# Side-chain substitutions in a nanobody against a YodL-like protein

The target is a YodL-like protein from Bacillaceae, possibly a single domain of it. The site is mostly loops, with one stretch of helix and a little strand.

Target sequence: MLEKIIRPKSYTKTYDVTIFQTPQFGQRKGYEKVYRMAVPAQDRMEALNQTFRLFNVPDRMPGDYKGRYITTGDIIFIDEGRRGHFYFRLEPGGWREVNRVIIR

Starting nanobody (VHH): EVQLVESGGGVVQPGRSLRLSCAASGFTISDYIMHWVRQAPGKGLEWIGNIHPGGLKVYNPSLKSLVTISRDDSTNTLYLQMNSLRAEDTAIYYCARKDPNKPPRGFGFDSWGKGTLVTVSS

Computed backbone of the complex, before any changes:
């Protein structure tokens, strides 16, 4: 007798994300770490988008957040340990993977 | 010299749609995060959403399916499209600009207009 296997795609993982911003809006270098948190999501793109939304809703962001609204030019770092370290900059059209050197 | 002028309000029946405009002068709206907020009679300010320089948008989760924010850079004008209007959407609607260097602590916008009144009534 063959059992039916159903694998829902809705399982979430916990992503270790760190937000980087320049000291002043519009600067192109001098990124600083402004916040780190765990984000439950199905994949990296969802984790990025959930983070973007969380830090743009005035009454939903963490109470200890001292950074600006997440916007174009900001970088989110995702630490997946042995599976990799990923940096994404928000650009017009969405998130673009960037080299770690860019945040220096 | 920074000015924001909302328009397009009025009396509408429930279930109808309405588009509000916000004409900006003294700055380029595509360089800033622009917001829509509203205040219903006897209530505090309610944030509707924003639009970012790159065109990305964030909405209040409770309003997400009912509103759309857009911008026309050639006319320096911000828009709010509202669909399936309900009596609870009766409010004064404001557009606002937030200083990009200040943290998002409450509704401390550096410029906003006098608003435009929307009344949803049968």
């Amino acid at each position: 007798m063959l059992e039916k296997i159903i694998r829902p795609k809705s399982y979430t993982k916990t992503y270790d994300v760190t937000i980087f911003q320049t000291p002043q809006f519009g600067q192109r270098k001098g990124y600083e770490k402004v916040y780190r948190m765990a984000v439950p999501a199905q994949d990296r793109m969802e984790a990025l988008n959930q983070t973007f939304r969380l830090f743009n809703v005035p009454d939903r962001m963490p109470g200890d957040y001292k950074g600006r609204y997440i916007t174009t030019g900001d970088i989110i770092f995702i630490d997946e340990g042995r599976r990799g370290h990923f940096y994404f900059r928000l650009e017009p059209g969405g998130w673009r993977e960037v080299n770690r050197v860019i945040i220096r | 010299e920074v000015q924001l002028v909302e328009s397009g309000g009025g009396v509408v029946q429930p279930g109808r749609s309405l588009r509000l405009s916000c004409a900006a002068s003294g700055f380029t709206i595509s360089d800033y995060i622009m917001h829509w907020v509203r205040q219903a009679p006897g209530k505090g300010l309610e944030w509707i959403g924003n639009i970012h320089p790159g065109g990305l948008k964030v909405y209040n989760p409770s309003l997400k399916s009912l509103v759309t924010i857009s911008r026309d850079d050639s006319t320096n004008t911000l828009y709010l499209q509202m669909n399936s209007l309900r009596a609870e959407d009766t409010a004064i609607y404001y557009c606002a600009r937030k200083d990009p260097n200040k943290p998002p602590r409450g509704f401390g916008f550096d410029s906003w207009g006098k608003g435009t009144l929307v009344t949803v009534s049968s």

Every structure and effect described here is computed rather than measured. Numbering runs sequentially along each chain, without an antibody scheme.

In the starting model, the binder's CDR2 lies against target helix residues F52 and N56 and strand residue L90. CDR1 meets target Y69 and T71, while CDR3 reaches the target loops around F25 and from M61 to Y69. Each mutant is made from the incumbent, the best design so far, and its substitutions carry forward only if it takes over that role.

## I33A/P100V

Following I33A/P100V, the binder is predicted to hold the target less tightly than the starting design does. In that design, CDR1 I33 rests on target Y69 and T71, and CDR3 P100 lies against target F25. Alanine probably leaves a gap where isoleucine sits, but the mutant has no reliable pose, and either substitution could be responsible.

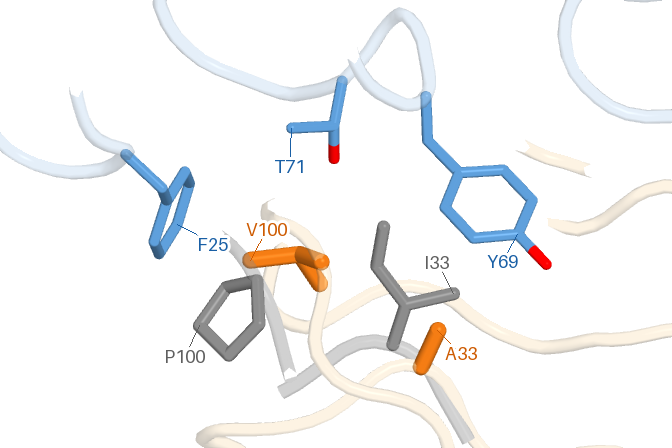
I33A and P100V beside target F25, Y69 and T71, with old side chains in gray, new ones in orange and target residues in blue. In every panel, a dashed line is a polar contact in that particular model; only those that persist from model to model count as bonds in the text.

## N101L/R105F

Here N101L/R105F sharply lowers predicted binding. In the incumbent's CDR3, N101 touches target Q24 and F25 and hydrogen-bonds to the F25 backbone, while R105 sits near the like charge of target K66. Phenylalanine would remove that repulsion, but a leucine side chain cannot hydrogen-bond. The mutant's placement is uncertain, so the balance between these effects is unknown.

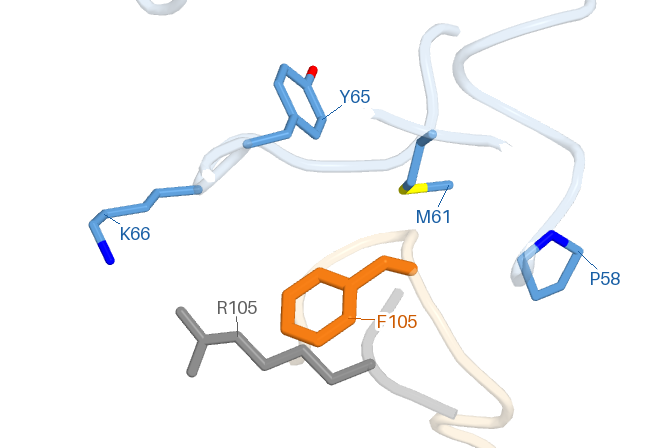
R105F, overlaid on the incumbent's pose, with target P58, M61, Y65 and K66.

## I33Y/H52F

For I33Y/H52F, modelled affinity is far lower than the incumbent's. Binder H52, in CDR2, contacts target F52 and T71 and hydrogen-bonds to target N56 and T71. Phenylalanine keeps a ring but lacks the nitrogens for those bonds, and tyrosine at binder position 33 may crowd target Y69. Both are inferences, since no dependable pose emerges.

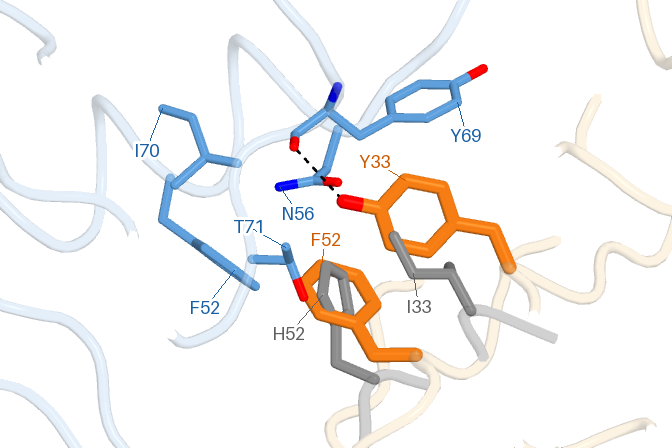
I33Y and H52F among target F52, N56, Y69 and T71.

## P53N/V58Y

The model estimates that P53N/V58Y diminishes binding. Both positions are in CDR2, where P53 only grazes target F25, T71 and T72, and V58 sits against target F52 and N56. Tyrosine may be too bulky for a spot so close to the helix, though the new contacts cannot be assigned with confidence.

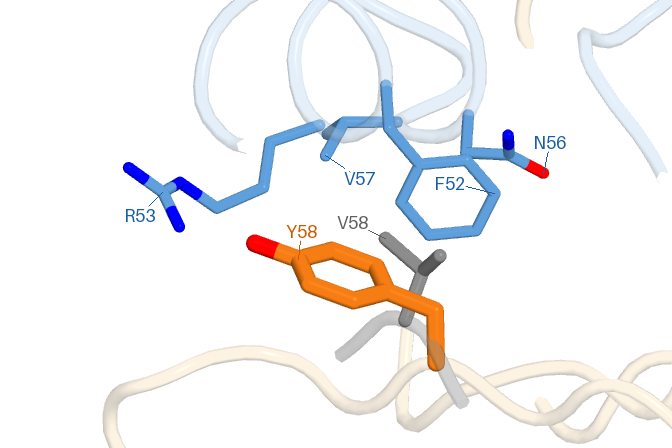
V58Y next to target F52, R53, N56 and V57.

## N101E/P103H

N101E/P103H is expected to bind more loosely than the incumbent. Glutamate puts a charge where the neutral binder N101 bonds to the backbone of target F25, and its side chain cannot donate a hydrogen bond. Binder P103 merely brushes target K66, G67 and R68, but may help shape CDR3. Without a trustworthy pose, both explanations stay open.

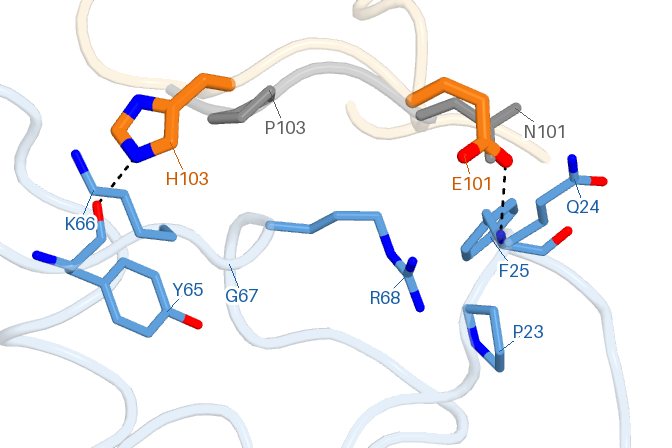
N101E and P103H with target Q24, F25, K66, G67 and R68.

## P100Q

Following P100Q, the binder is predicted to grip the target more tightly, and this mutant becomes the incumbent. Glutamine keeps proline's contact with target F25, and its backbone adds a hydrogen bond to target R68. Replacing proline frees a backbone NH and relaxes the local geometry, which may let CDR3 settle more comfortably.

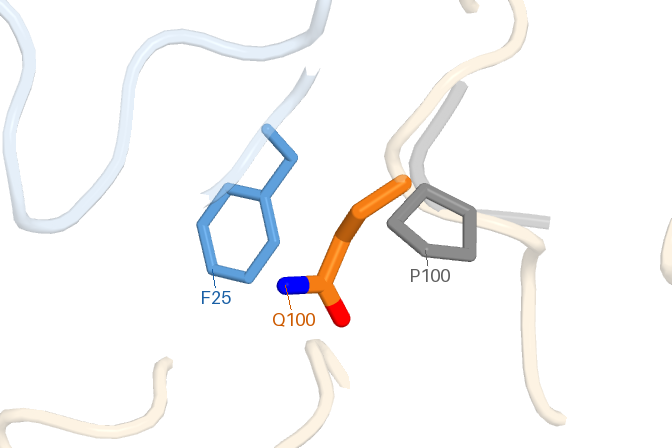
P100Q against target F25.

## I33Q/H52F

Here I33Q/H52F greatly reduces computed binding, leaving no credible pose. Glutamine brings a polar amide to the spot where binder I33 covers target Y69 and T71, and H52F again removes the group that bonds to target N56 and T71. Both H52F mutants fare badly, but both also alter I33, so the histidine's share is unresolved.

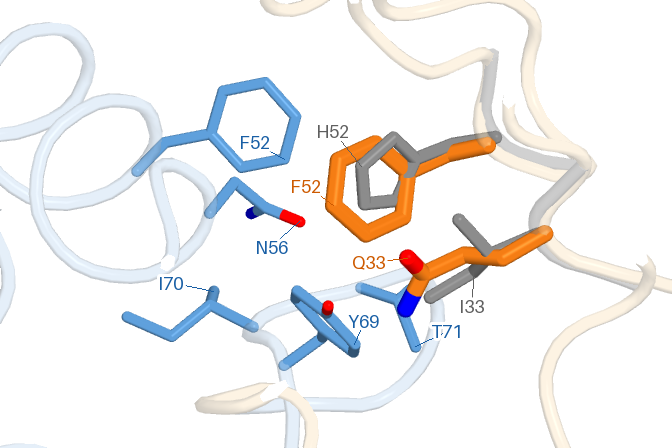
I33Q and H52F, overlaid on the incumbent's pose, with target F52, N56, Y69 and T71.

## H52S/N101S

For H52S/N101S, predicted affinity falls far below the incumbent's. Serine is polar, but probably too short to span target N56 and T71 as binder H52 does, or to reach the target F25 backbone as binder N101 does. The model cannot place this mutant firmly enough to check either idea.

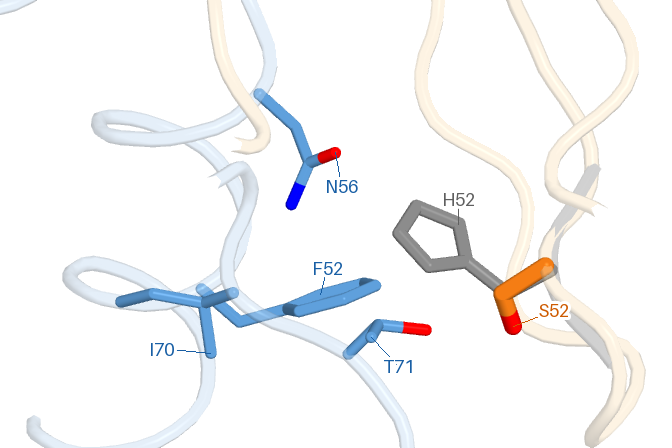
H52S, overlaid on the incumbent's pose, with target F52, N56, I70 and T71.

## I33L/P103L

By the model's estimate, I33L/P103L weakens binding severely. Leucine matches isoleucine in size but branches farther from the backbone, so it may fit target Y69 and T71 less well. Binder P103 only skims target K66 and G67, so any cost there is more plausibly one of loop shape. The mutant's own contacts are uncertain.

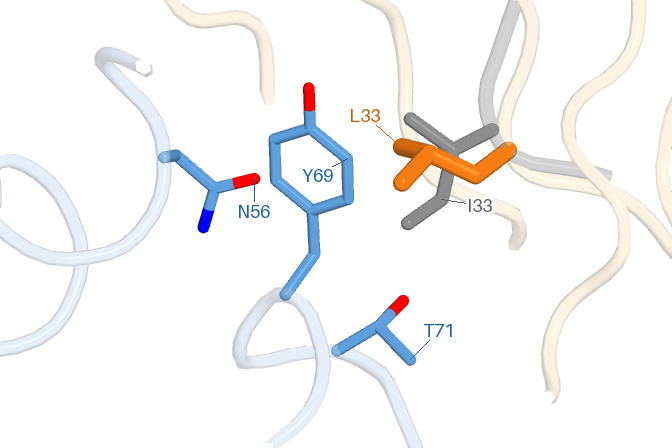
I33L near target N56, Y69 and T71.

## I33V/L56I

I33V/L56I is expected to be a much looser binder than the incumbent. Valine trims a carbon from the side chain covering target Y69 and T71, and isoleucine moves the branch point where CDR2 L56 meets target F52 and L90. There is no reliable pose to inspect, but the result suggests that shape matters even when hydrophobic character is kept.

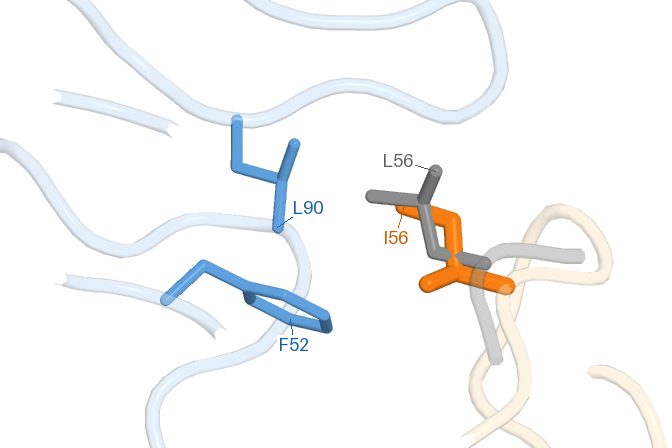
L56I beside target F52 and L90.

## P53Y/P104A

With P53Y/P104A, the binder is predicted to bind more tightly, and both substitutions carry forward. Binder P53 hardly reaches target T71, whereas the larger tyrosine lies against target T72 and P92. In CDR3, A104 keeps proline's contacts with target M61, R68 and Y69 and adds a backbone-to-backbone hydrogen bond with target G67.

Next door, binder R105 gains contacts with target G63 and Y65. A ring filling unused space and a loop freed to fit more closely are both plausible benefits, and this pair does not separate them.

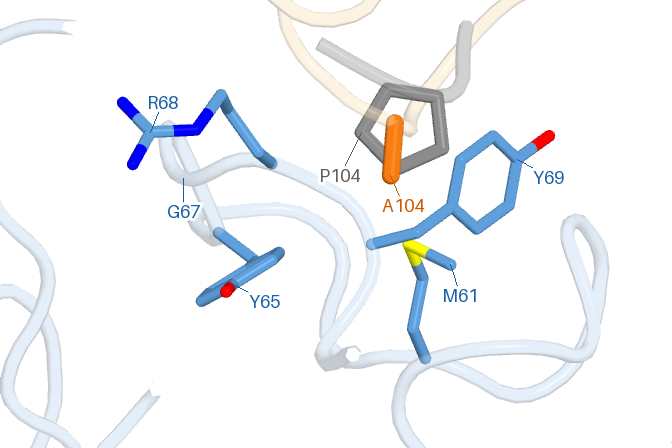
P104A with target M61, Y65, G67, R68 and Y69.

## N50S/K102R

Here N50S/K102R lowers modelled binding steeply. CDR2 N50 hydrogen-bonds to target N56, a distance serine may not span. CDR3 K102 has only a glancing contact with target R68, and arginine keeps its charge. That makes N50S the likelier culprit, although it is not tested alone and the mutant's pose is unreliable.

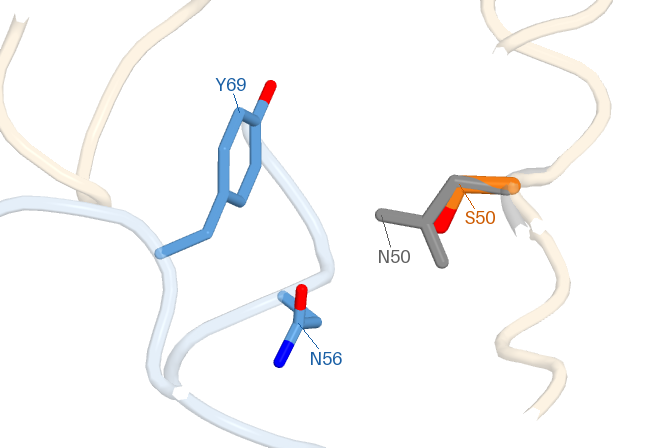
N50S, overlaid on the incumbent's pose, with target N56 and Y69.

## L56K

For L56K, computed affinity is far lower than the incumbent's. Like leucine, lysine touches target F52 and L90, but it brings a charge to a nonpolar patch, probably at a cost in lost hydration. Contacts also disappear farther away, between binder I33 and target Y69 and between binder R105 and target Y65.

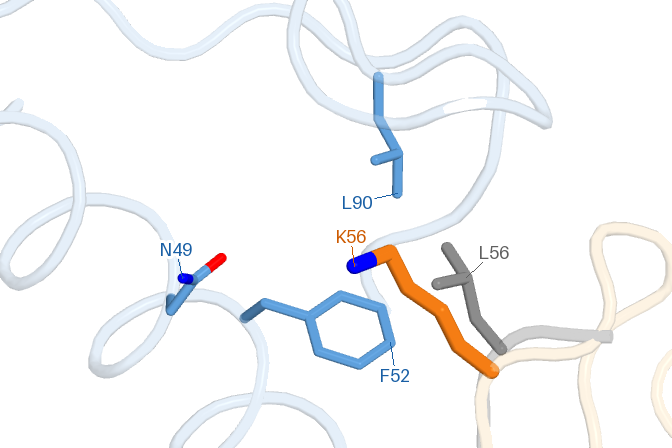
L56K near target N49, F52 and L90.

## H35L/R105E

The model estimates that H35L/R105E greatly diminishes binding. In the incumbent, CDR1 H35 leans on target Y69, while binder R105 runs along target M61, G63 and Y65 and hydrogen-bonds to the G63 backbone. Glutamate might seem a good match for nearby target K66, but it is shorter and cannot donate that bond. Leucine also gives up histidine's flat ring. No firm pose is available to show which loss counts more.

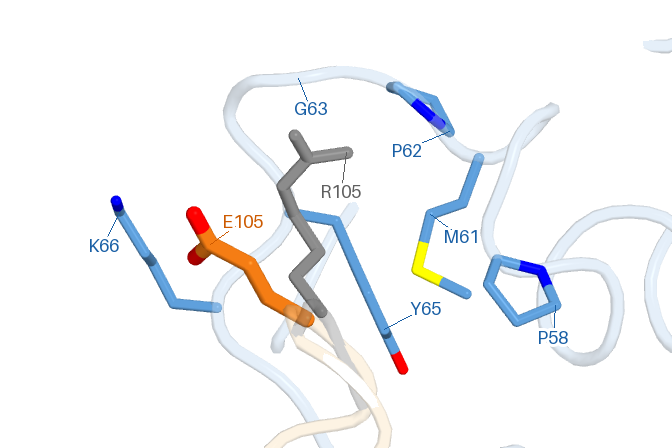
R105E with target M61, G63, Y65 and K66.

## V58I

V58I is expected to bind far more loosely than the incumbent. Valine and isoleucine both contact target F52, R53 and N56. Elsewhere, binder framework residue W47 loses touch with target N56, and binder Y53 trades target P92 for F25. The extra carbon may nudge CDR2 out of place, but these modest shifts do not fully explain so large a drop.

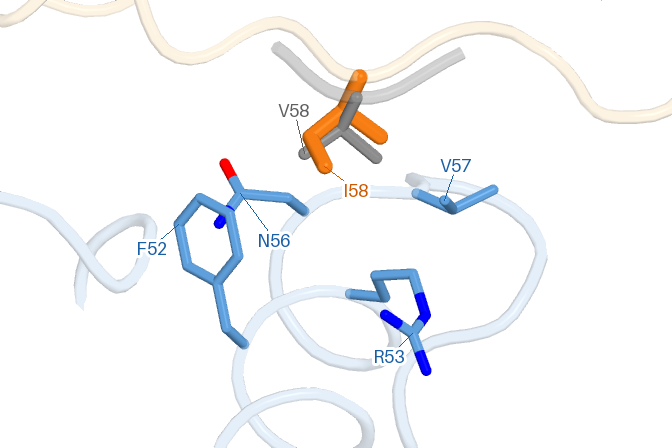
V58I against target F52, R53, N56 and V57.

## K98R/Q100P

Following K98R/Q100P, the binder is predicted to hold on less tightly. In CDR3, position 98 still meets target Y69 and position 100 still meets target F25. Binder Y53 shifts from target P92 to F25 and T71, and binder W47 loses target N56. Restoring proline reverses an earlier gain, which could account for the result, so arginine's own effect is unknown.

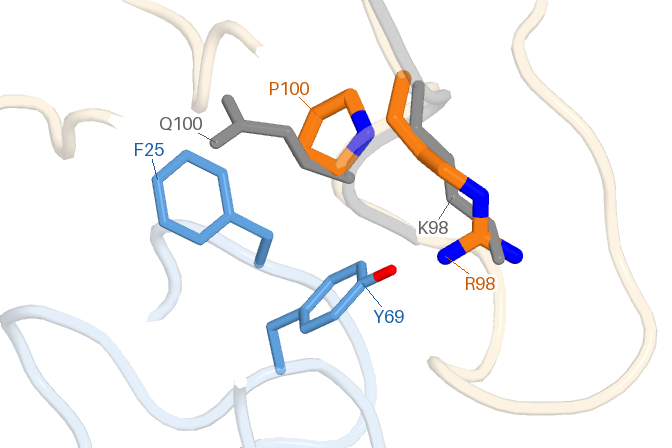
K98R and Q100P with target F25 and Y69.

## L56F/F107G

Here L56F/F107G raises predicted binding, and the pair joins the incumbent. Binder F56 keeps leucine's contacts with target F52 and L90 and extends to target E91, P92 and G94, while the backbone of binder Y53 gains a hydrogen bond to target T72.

Glycine gives up the contact between CDR3 F107 and target P58, and binder W47 loses target N56. The broader coverage at position 56 is an appealing explanation, but added flexibility in CDR3 could also contribute.

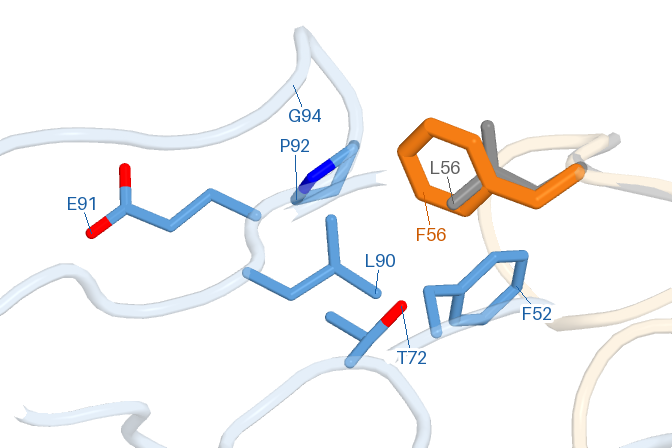
L56F among target F52, T72, L90, E91, P92 and G94.

## F56Q

For F56Q, modelled affinity is lower than the incumbent's. Glutamine still reaches target F52 and L90 and hydrogen-bonds to the target E91 backbone, but it lacks the ring's packing against E91, P92 and G94. Binder Y53 loses its bond to target T72 and its contact with P92, and binder K98 comes away from target Y69. This patch apparently values broad nonpolar coverage above a new hydrogen bond.

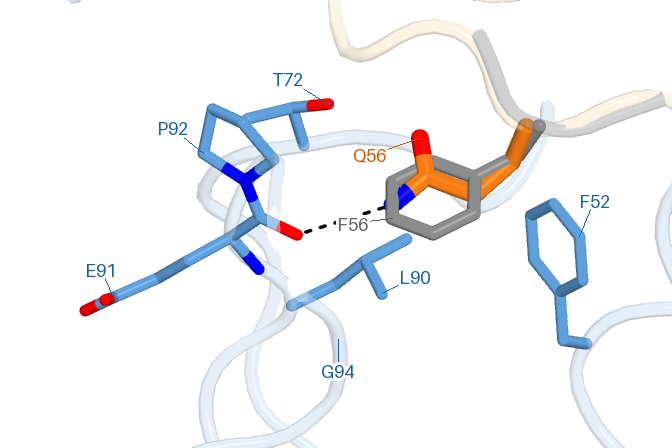
F56Q among target F52, T72, L90, E91, P92 and G94.

## R105K/F109R

The model estimates that R105K/F109R weakens binding sharply. Lysine keeps arginine's charge and its contacts with target M61, G63 and Y65, but loses the bond to the G63 backbone. CDR3 F109 only brushes target Y69, and arginine there makes no lasting target contact, though its charge could disturb the binder's own packing.

Binder F56 gains target T72 and the Q100 backbone bonds to target R68, while binder Y53 loses its bond to target T72 and binder A104 loses target Y65. Either substitution could drive the decline.

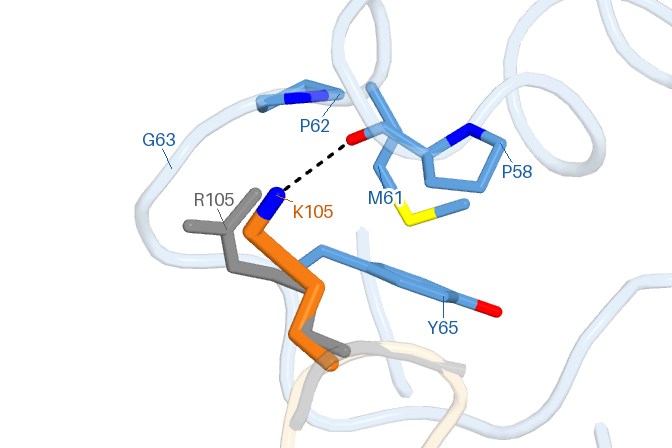
R105K alongside target P58, M61, P62, G63 and Y65.

## The best design and what this target wants

The best design is P53Y/L56F/P100Q/P104A/F107G. It is predicted to bind far better than the start, and its interface is modelled with confidence.

Final sequence: EVQLVESGGGVVQPGRSLRLSCAASGFTISDYIMHWVRQAPGKGLEWIGNIHYGGFKVYNPSLKSLVTISRDDSTNTLYLQMNSLRAEDTAIYYCARKDQNKPARGGGFDSWGKGTLVTVSS

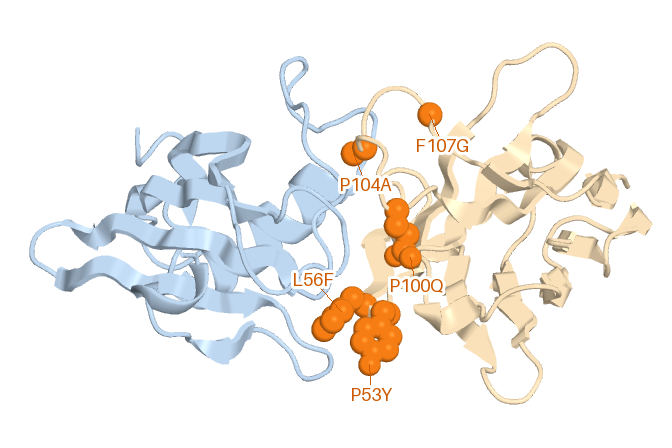
The whole final complex, with the target in pale blue, the binder in pale orange and the side chains that differ from the start as orange spheres.

In CDR2, the predictions favor aromatic rings at binder positions 53 and 56, covering target F52, T72 and the stretch from L90 to G94. Lysine and glutamine are both disfavored at 56. Against the target helix, they favor a compact valine at binder position 58, where even isoleucine is costly, along with binder N50 and H52 as hydrogen-bond partners for target N56.

Around target Y69, the favored design keeps binder I33, H35 and K98, while framework W47 and P61 cover target V57, P58 and R60. Every mutant that alters binder I33, H35, N50 or H52 is predicted to bind less well, although each carries a second substitution.

In CDR3, the predictions favor glutamine over proline at 100 beside target F25, and a set of residues that bond to the target's backbone: binder N101 to F25, A104 to G67 and R105 to G63. Support for those three comes from contacts and paired substitutions. Overall, the predictions favor extending aromatic coverage toward target P92 while preserving these polar contacts. They disfavor charge on the nonpolar patch, extra bulk against the helix, and treating a chemically similar side chain as a safe swap.